The target is a bacterial sugar phosphatase, D-glycero-alpha-D-manno-heptose-1,7-bisphosphate 7-phosphatase, possibly just one domain of it. The site spans its strand from R2 to F7, nearby loops, and the helix bearing A35, W38 and E42.

Target sequence: MRKAVFFDRDGVLNVDKGYLSRIEDFEWIDGAKEAVAWLTKEGYDVVVVTNQSGVARGYYTEEDVRRLHDWMCRQIEEDGGKVMAVYYCPYLEGAPVKAYDKKSDWRKPAPGMILQA

Starting minibinder, 71 residues: QKPKYRAIITYDEDDDDPVITIERYQDGNLLPAVKEVVRIARGEEPSDEDIEEYRDGNFEIYELSPDDDDQ

Folding the sequences together gives this model.
């Protein structure tokens, strides 16, 4: 199994602004891209895991989430880092948007099981 | 002074390489926090300079072993 580091996104990679969804609002935490680049050089697989309840609240869509994450990963690649995968949970128990009103049994992936077909 | 970063190191019995999870409590530069967590995960002794950075409250680190991996 390869070495892996899991990052939360909000407040770890990006400045937490509450329900961040737009590329122009995304602000990097100091040293975040450097940290991913350094870990990549050191032989670590880097994975991002994040809750995105703004989808369940109707503030933005999963398409918005995926677009932001694709952009984020490209920015990291420009600095020499590589993100192996980004996992997000769009659900919230009691959510206004009924399609996302679920009790989430969401868990971070188990250690050592970061294979995505 | 509160830690700026929270990290969890989980050791896998079938794999000698631990899994690291980075969570955060406060603002700060992420790179030195990540380097310190990796050094600890590798079993390396921190340098005197690293100890000073750690003592300034920039890190909170938790280690989990396979014996304790019932989460």
């Amino acid at each position: 199994m390869r070495k892996a580091v899991f990052f939360d996104r909000d407040g770890v990679l990006n400045v937490d602004k509450g329900y961040l969804s737009r590329i122009e609002d995304f602000e990097w935490i100091d040293g975040a891209k450097e940290a991913v680049a350094w870990l990549t050089k050191e032989g670590y697989d880097v994975v991002v895991v994040t809750n995105q309840s703004g989808v369940a609240r109707g503030y933005y869509t999963e398409e918005d989430v995926r677009r932001l994450h694709d952009w984020m990963c490209r920015q990291i690649e420009e600095d020499g880092g590589k993100v192996m995968a980004v996992y997000y949970c769009p659900y919230l128990e009691g959510a206004p948007v009924k399609a996302y009103d679920k009790k989430s049994d969401w868990r971070k992936p188990a250690p050592g099981m970061i294979l995505q077909a | 002074q509160k830690p700026k970063y929270r990290a969890i190191i989980t050791y896998d019995e079938d794999d000698d390489d631990p899994v690291i999870t980075i969570e955060r409590y406060q603002d700060g530069n992420l790179l030195p926090a990540v380097k310190e967590v990796v050094r600890i995960a590798r079993g390396e002794e921190p340098s005197d300079e690293d100890i000073e950075e750690y003592r300034d409250g920039n890190f909170e680190i938790y280690e989990l072993s396979p014996d304790d991996d019932d989460q």

Every structure and outcome here is computed, and none is measured. Each candidate mutates the incumbent, the best binder so far.

## Candidate 1

Problem: Binder R24 hydrogen-bonds to the backbone of target G11, while binder V34 rests against target F7, A35, W38 and L39. What does R24I/V34A do?

Solution: The candidate is far less likely to bind, by the model, and has no reliable pose. Isoleucine cannot make arginine's hydrogen bond, and alanine probably underfills the hydrophobic patch.

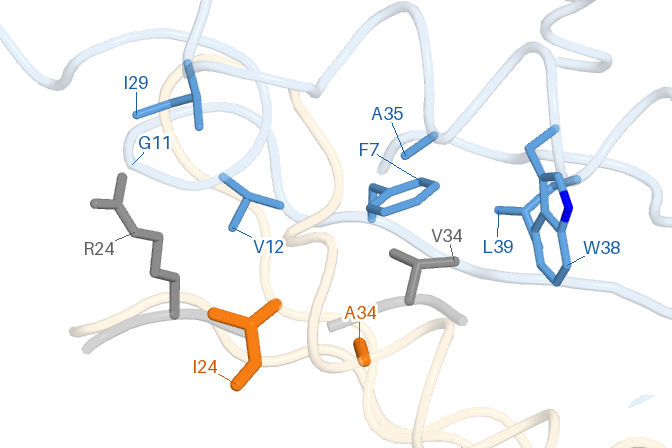
V34A and R24I on the incumbent's pose near target F7, G11 and W38, with old side chains gray, new ones orange and target residues blue. Dashes in these pictures mark polar contacts in a single prediction; only those that persist from model to model count as bonds in the text.

## Candidate 2

Problem: Binder L30 nestles among target F7, V12, A32 and A35, and binder V38 meets target W38 and Y44. How does L30F/V38P fare?

Solution: It underperforms badly in silico, leaving its placement uncertain. Proline may disrupt the binder's first helix, and phenylalanine may crowd leucine's niche.

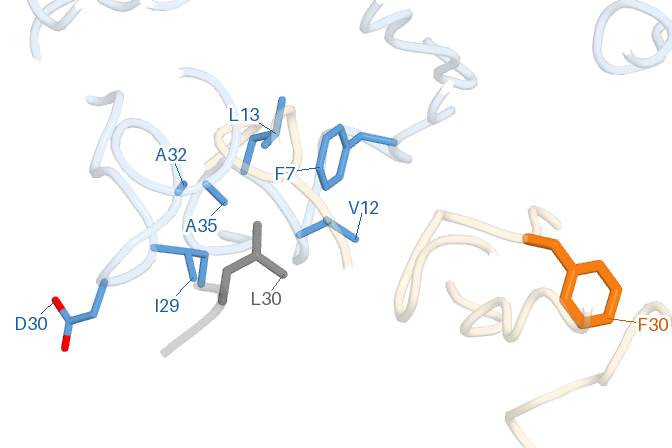
L30F on the incumbent's pose, near target F7, V12, A32 and A35.

## Candidate 3

Problem: Binder I22 pairs backbones with target F6 and D8 and leans on F7. What follows from I22E/R24A, which also replaces the arginine bonded to target G11?

Solution: The modelled interaction gets weaker, and no dependable pose emerges. A charge beside target F7 is plausibly costly, as is losing arginine's hydrogen bond.

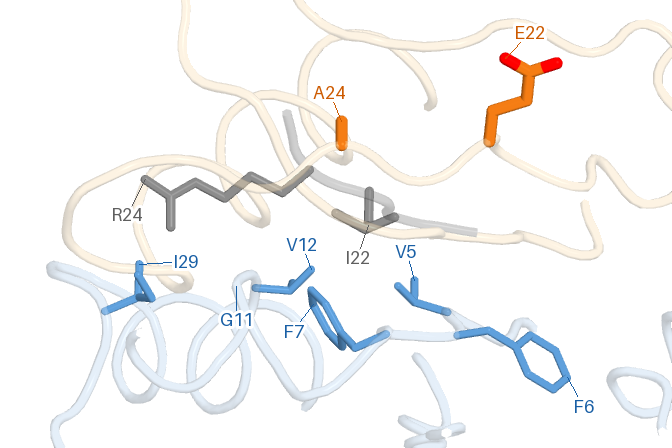
I22E and R24A on the incumbent's pose, near target F7, G11 and V12.

## Candidate 4

Problem: Binder R42 forms a salt bridge with target E42, close to the like-charged target K3. What about I22E/R42Y, which also changes the contact with target F7?

Solution: The calculation strongly disfavors it and cannot place it with confidence. Tyrosine cannot form the salt bridge, which may compound the cost of a charge at position 22.

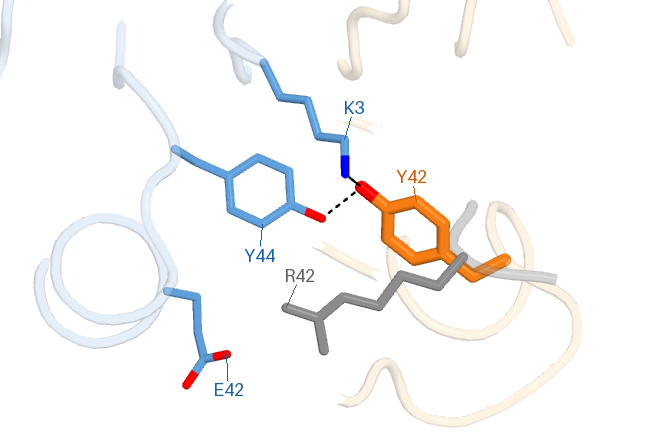
R42Y with target K3, E42 and Y44.

## Candidate 5

Problem: Binder D12 grazes target M1, while binder D17, V19 and L30 contact target K3, F6 and the niche by A32, respectively. How does D12L/D17E/V19I/L30M compare?

Solution: The prediction is essentially unchanged, and the incumbent stays. Binder L12 and I19 both lie against target M1, and E17 keeps target K3. Binder M30 trades target F7 for G31, suggesting that a flexible hydrophobic chain is tolerated there.

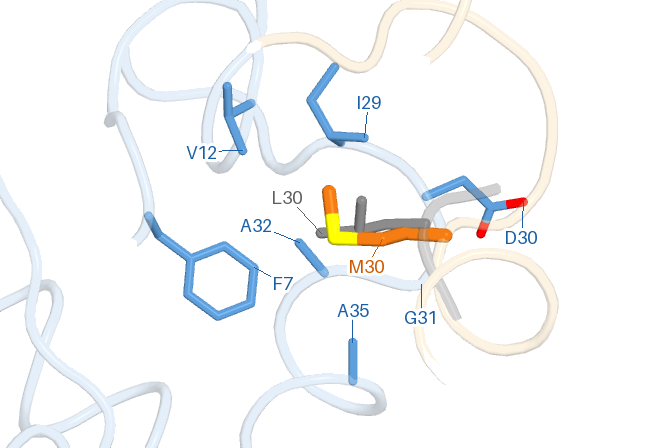
L30M among target F7, V12, G31, A32 and A35.

## Candidate 6

Problem: Binder Y5, in the first strand, and E36, in the first helix, have no steady target contact. What comes of Y5F/E36L?

Solution: It outperforms in silico and becomes the incumbent. Neither new residue engages the target, so contacts do not explain the gain. Greater hydrophobicity might steady the binder's own fold.

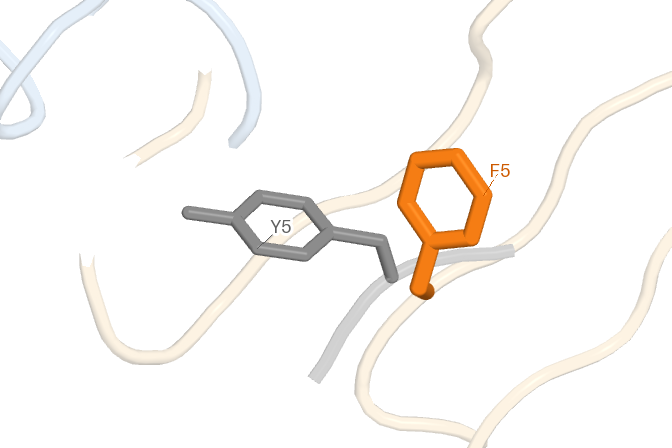
Y5F, with no target residue close enough to draw.

## Candidate 7

Problem: Binder I22 pairs with the target strand, E23 and R24 now only brush the loop around target V12, and L30 sits by target A32. What does I22S/E23N/R24L/L30I do?

Solution: The modelled interaction gets much weaker. Binder positions 22 to 24 disengage, and I30 moves toward target I29 and G31. The pose shifts, with binder T10 replacing I20 as the backbone partner of target A4. Serine may be too small and polar to anchor the original pairing.

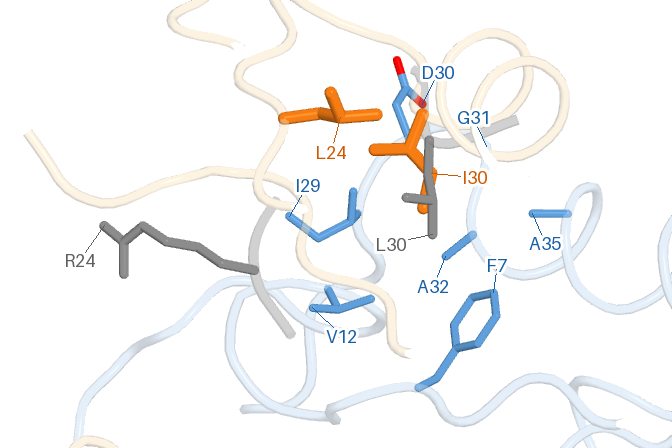
L30I and R24L near target V12, I29, G31 and A32.

## Candidate 8

Problem: Binder D15 has no steady contact, R24 skims target G11 and V12, and V34 and K35 both touch target W38. How does D15M/R24L/V34W/K35L fare?

Solution: It is computed to be highly unfavorable, with no trustworthy pose. Tryptophan may overfill valine's space, though the other mutations could contribute.

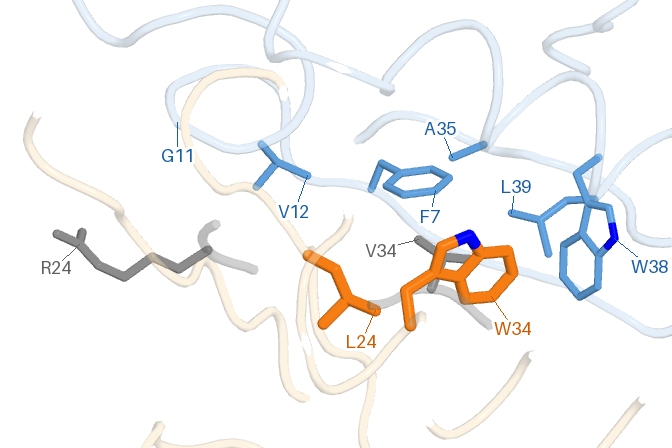
V34W and R24L on the incumbent's pose, near target F7, V12, W38 and L39.

## Candidate 9

Problem: Binder T21 rests on target F6, E23 and Y25 graze target V12 and G11 respectively, and Y62 makes no lasting contact. What about T21I/E23D/Y25M/Y62E?

Solution: The calculation favors it, and all four mutations carry forward. Binder M25 gains a backbone hydrogen bond with target G11 and lies against I29. Binder I21 and D23 touch only lightly, and E62 stays clear. Extended backbone pairing is a plausible reason, but no mutation is tested alone.

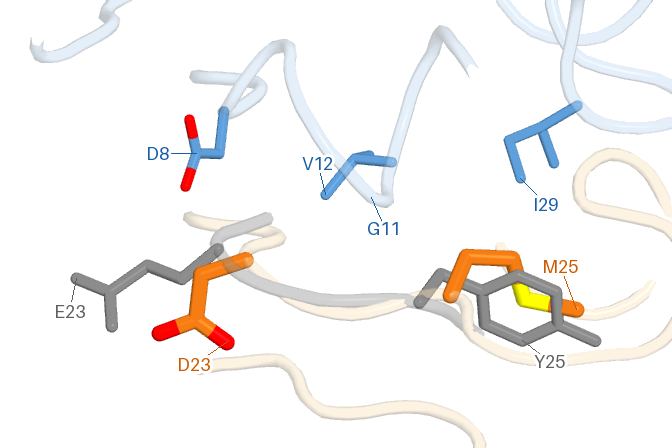
Y25M and E23D beside target D8, G11, V12 and I29.

## Candidate 10

Problem: Binder I20 and I22 pair with the target strand and cover its V5 and F7. Binder K35 meets target W38, and Q71 is free. What follows from I20V/I22R/K35R/Q71H?

Solution: Binding becomes far less likely, by the model, and the pose is unresolved. Arginine at 22 probably suits this hydrophobic surface no better than glutamate.

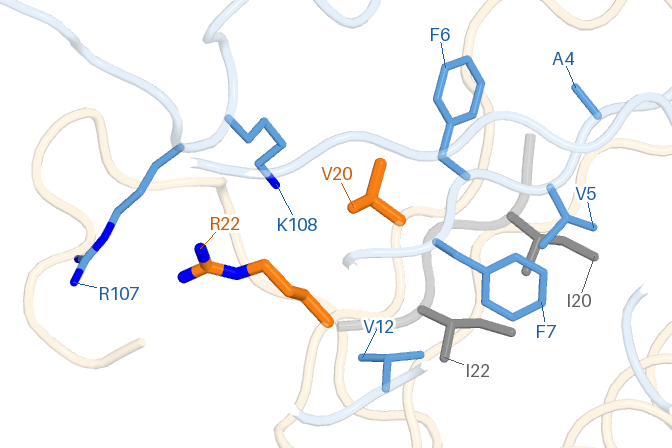
I22R and I20V on the incumbent's pose, near target V5, F6 and F7.

## Candidate 11

Problem: Binder I20 covers target V5, N29 brushes target D30 and G31, and L30 and V34 share target F7 and A35. How does I20S/N29L/L30Y/V34I compare?

Solution: It underperforms heavily in silico and finds no convincing position. Serine removes hydrophobic surface, while tyrosine and isoleucine add bulk where space may be tight.

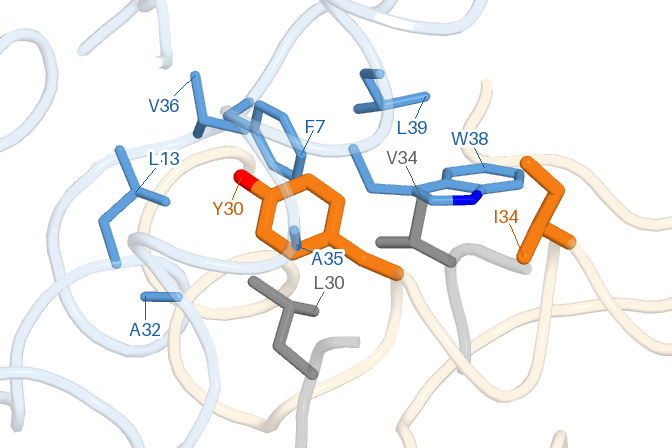
L30Y and V34I on the incumbent's pose, near target F7, A32, A35 and W38.

## Candidate 12

Problem: Binder R55, in the second helix, and F59, in the third strand, lack steady target contacts. What does R55E/F59Y do?

Solution: The calculation shows no real preference, so the incumbent remains. Both positions stay off the interface, and a new contact between binder I21 and target I114 brings no evident benefit.

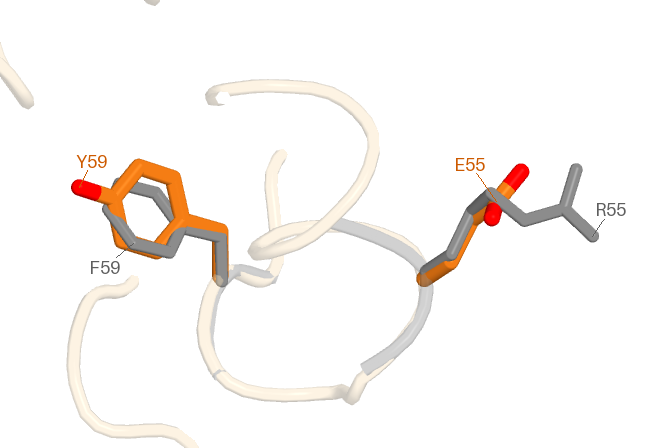
R55E and F59Y, with no target residue close enough to draw.

## Candidate 13

Problem: Binder I20 pairs with target A4 and F6, L31 lies along target E34, A35 and W38, R42 bridges to target E42, and L64 is uninvolved. What comes of I20A/L31F/R42K/L64Y?

Solution: It is strongly disfavored by the calculation. Binder F31 keeps its helix contacts and K42 the salt bridge, but A20 disengages and the pose shifts. With binder V19 also leaving target F6, the likeliest cause is a loosened strand after I20 shrinks.

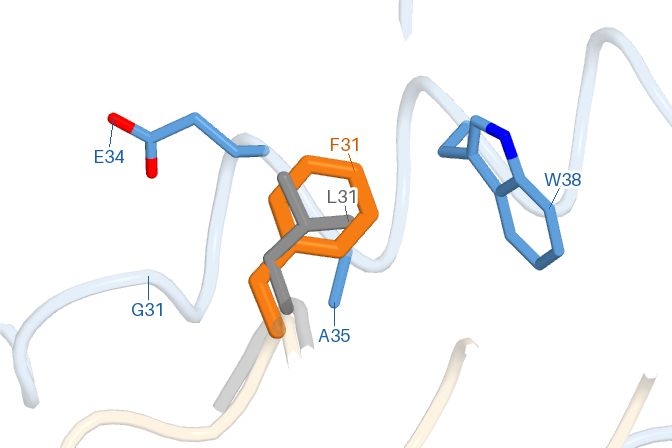
L31F against target G31, E34, A35 and W38.

## Candidate 14

Problem: Binder P18 just reaches target A4, while T10, E63 and D69 have no steady partners. How does T10I/P18V/E63V/D69L fare?

Solution: This candidate is more likely to bind, by the model, and takes over as incumbent. Binder V18 forms backbone hydrogen bonds with target R2 and A4. Binder D17 switches from target K3 to R2, L69 meets target P111, and I10 and V63 stay clear. Valine has the backbone NH that proline lacks, which probably lengthens the pairing, although the credit cannot be separated.

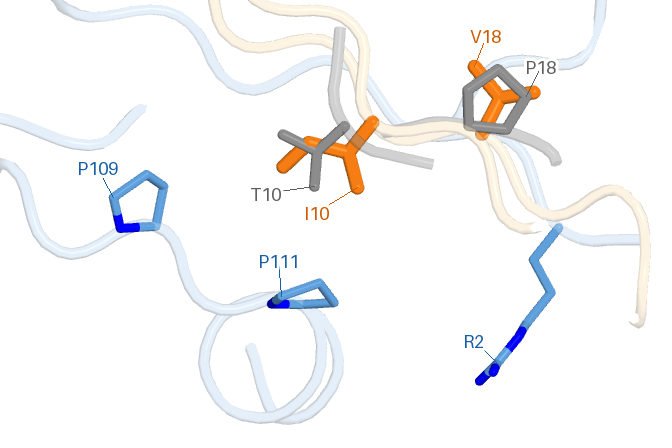
P18V and T10I, with target R2, P109 and P111.

## Candidate 15

Problem: Neither binder K4, in a loop, nor Y11, in the first strand, holds a target contact. What about K4F/Y11P?

Solution: The change is computed to be unfavorable. Both positions remain off the target, and small contact gains elsewhere do not explain the result. Proline may disturb the binder's own sheet.

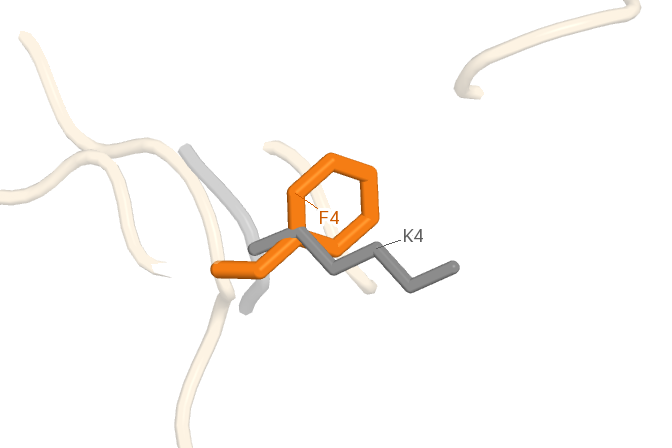
K4F, with no target residue close enough to draw.

## Candidate 16

Problem: Binder D16 touches target M1, D17 forms a salt bridge with target R2, I22 leans on target F7, and V38 meets target W38 and Y44. What does D16I/D17Q/I22Y/V38M do?

Solution: The modelled interaction weakens sharply. Binder M38 additionally reaches target V5 and L39, but the pose shifts and binder positions 16, 17 and 22 let go, as does V18. Losing the charge and enlarging residue 22 may together unseat the strand.

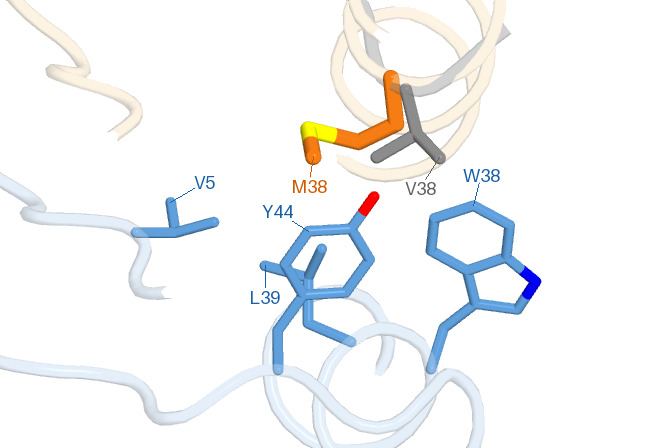
V38M among target V5, W38, L39 and Y44.

## Candidate 17

Problem: Binder D15 grazes target M1, and R24 skims target G11 and V12. How does D15P/R24T compare?

Solution: It underperforms in silico. Binder P15 loses its faint contact, while T24 touches as lightly as arginine did. The contacts explain little, though proline could constrain the loop before the pairing strand.

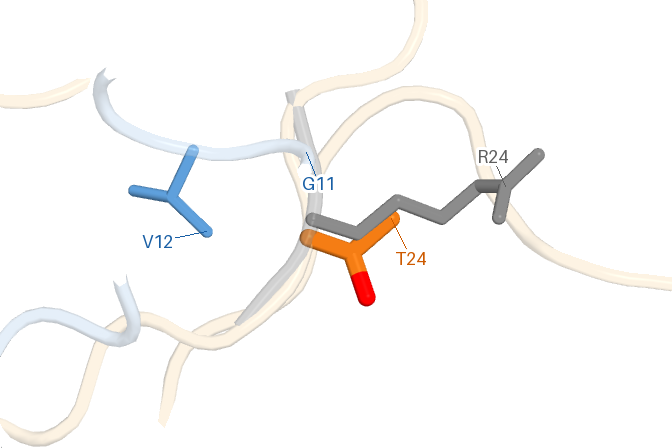
R24T near target G11 and V12.

## Candidate 18

Problem: Binder D16 contacts target M1, D17 bridges to target R2, D23 brushes target D8 and V12, and N29 rests on target D30. What follows from D16E/D17E/D23E/N29D?

Solution: The calculation disfavors it. Binder E16 gains a backbone bond with target R2, but E17 loses its salt bridge and hydrogen bond there. Binder E23 disengages, and D29 loosens from target D30, perhaps through repulsion. D17E appeared in neutral candidate 5, so aspartate's shorter reach may matter only once it engages R2.

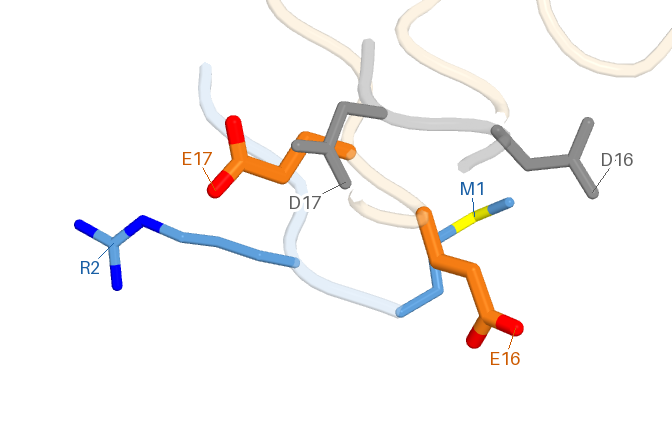
D17E and D16E beside target M1 and R2.

## What the predictions favor

The best design is candidate 14, which also carries the mutations of candidates 6 and 9. It far outperforms the start in silico, with a confidently modelled interface.

Final sequence: QKPKFRAIIIYDEDDDDVVIIIDRMQDGNLLPAVKLVVRIARGEEPSDEDIEEYRDGNFEIEVLSPDDLDQ

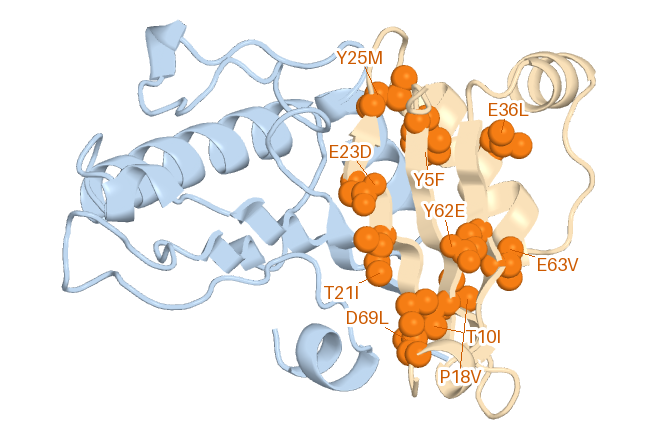
The whole final complex, with the target pale blue, the binder pale orange and side chains that differ from the start as orange spheres.

The predictions favor a long binder strand, with V18, I20, I22 and M25 making backbone bonds to the target from R2 to G11. They favor isoleucine at 20 and 22, over target V5 and F7, and a residue at 18 with a free backbone NH.

On the binder's helix, they favor modest aliphatic side chains: leucine or methionine at 30, leucine at 31, and valine at 34 and 38, covering the target surface around A35 and W38. Charge fits at the edges, with binder D17 facing target R2 and binder R42 facing target E42.

The calculations argue against shrinking binder I20, putting charged, polar or aromatic residues at 22, placing aromatics at 30, resizing V34, replacing R24, and introducing proline. Because every candidate combines mutations, these preferences for individual positions remain inferences.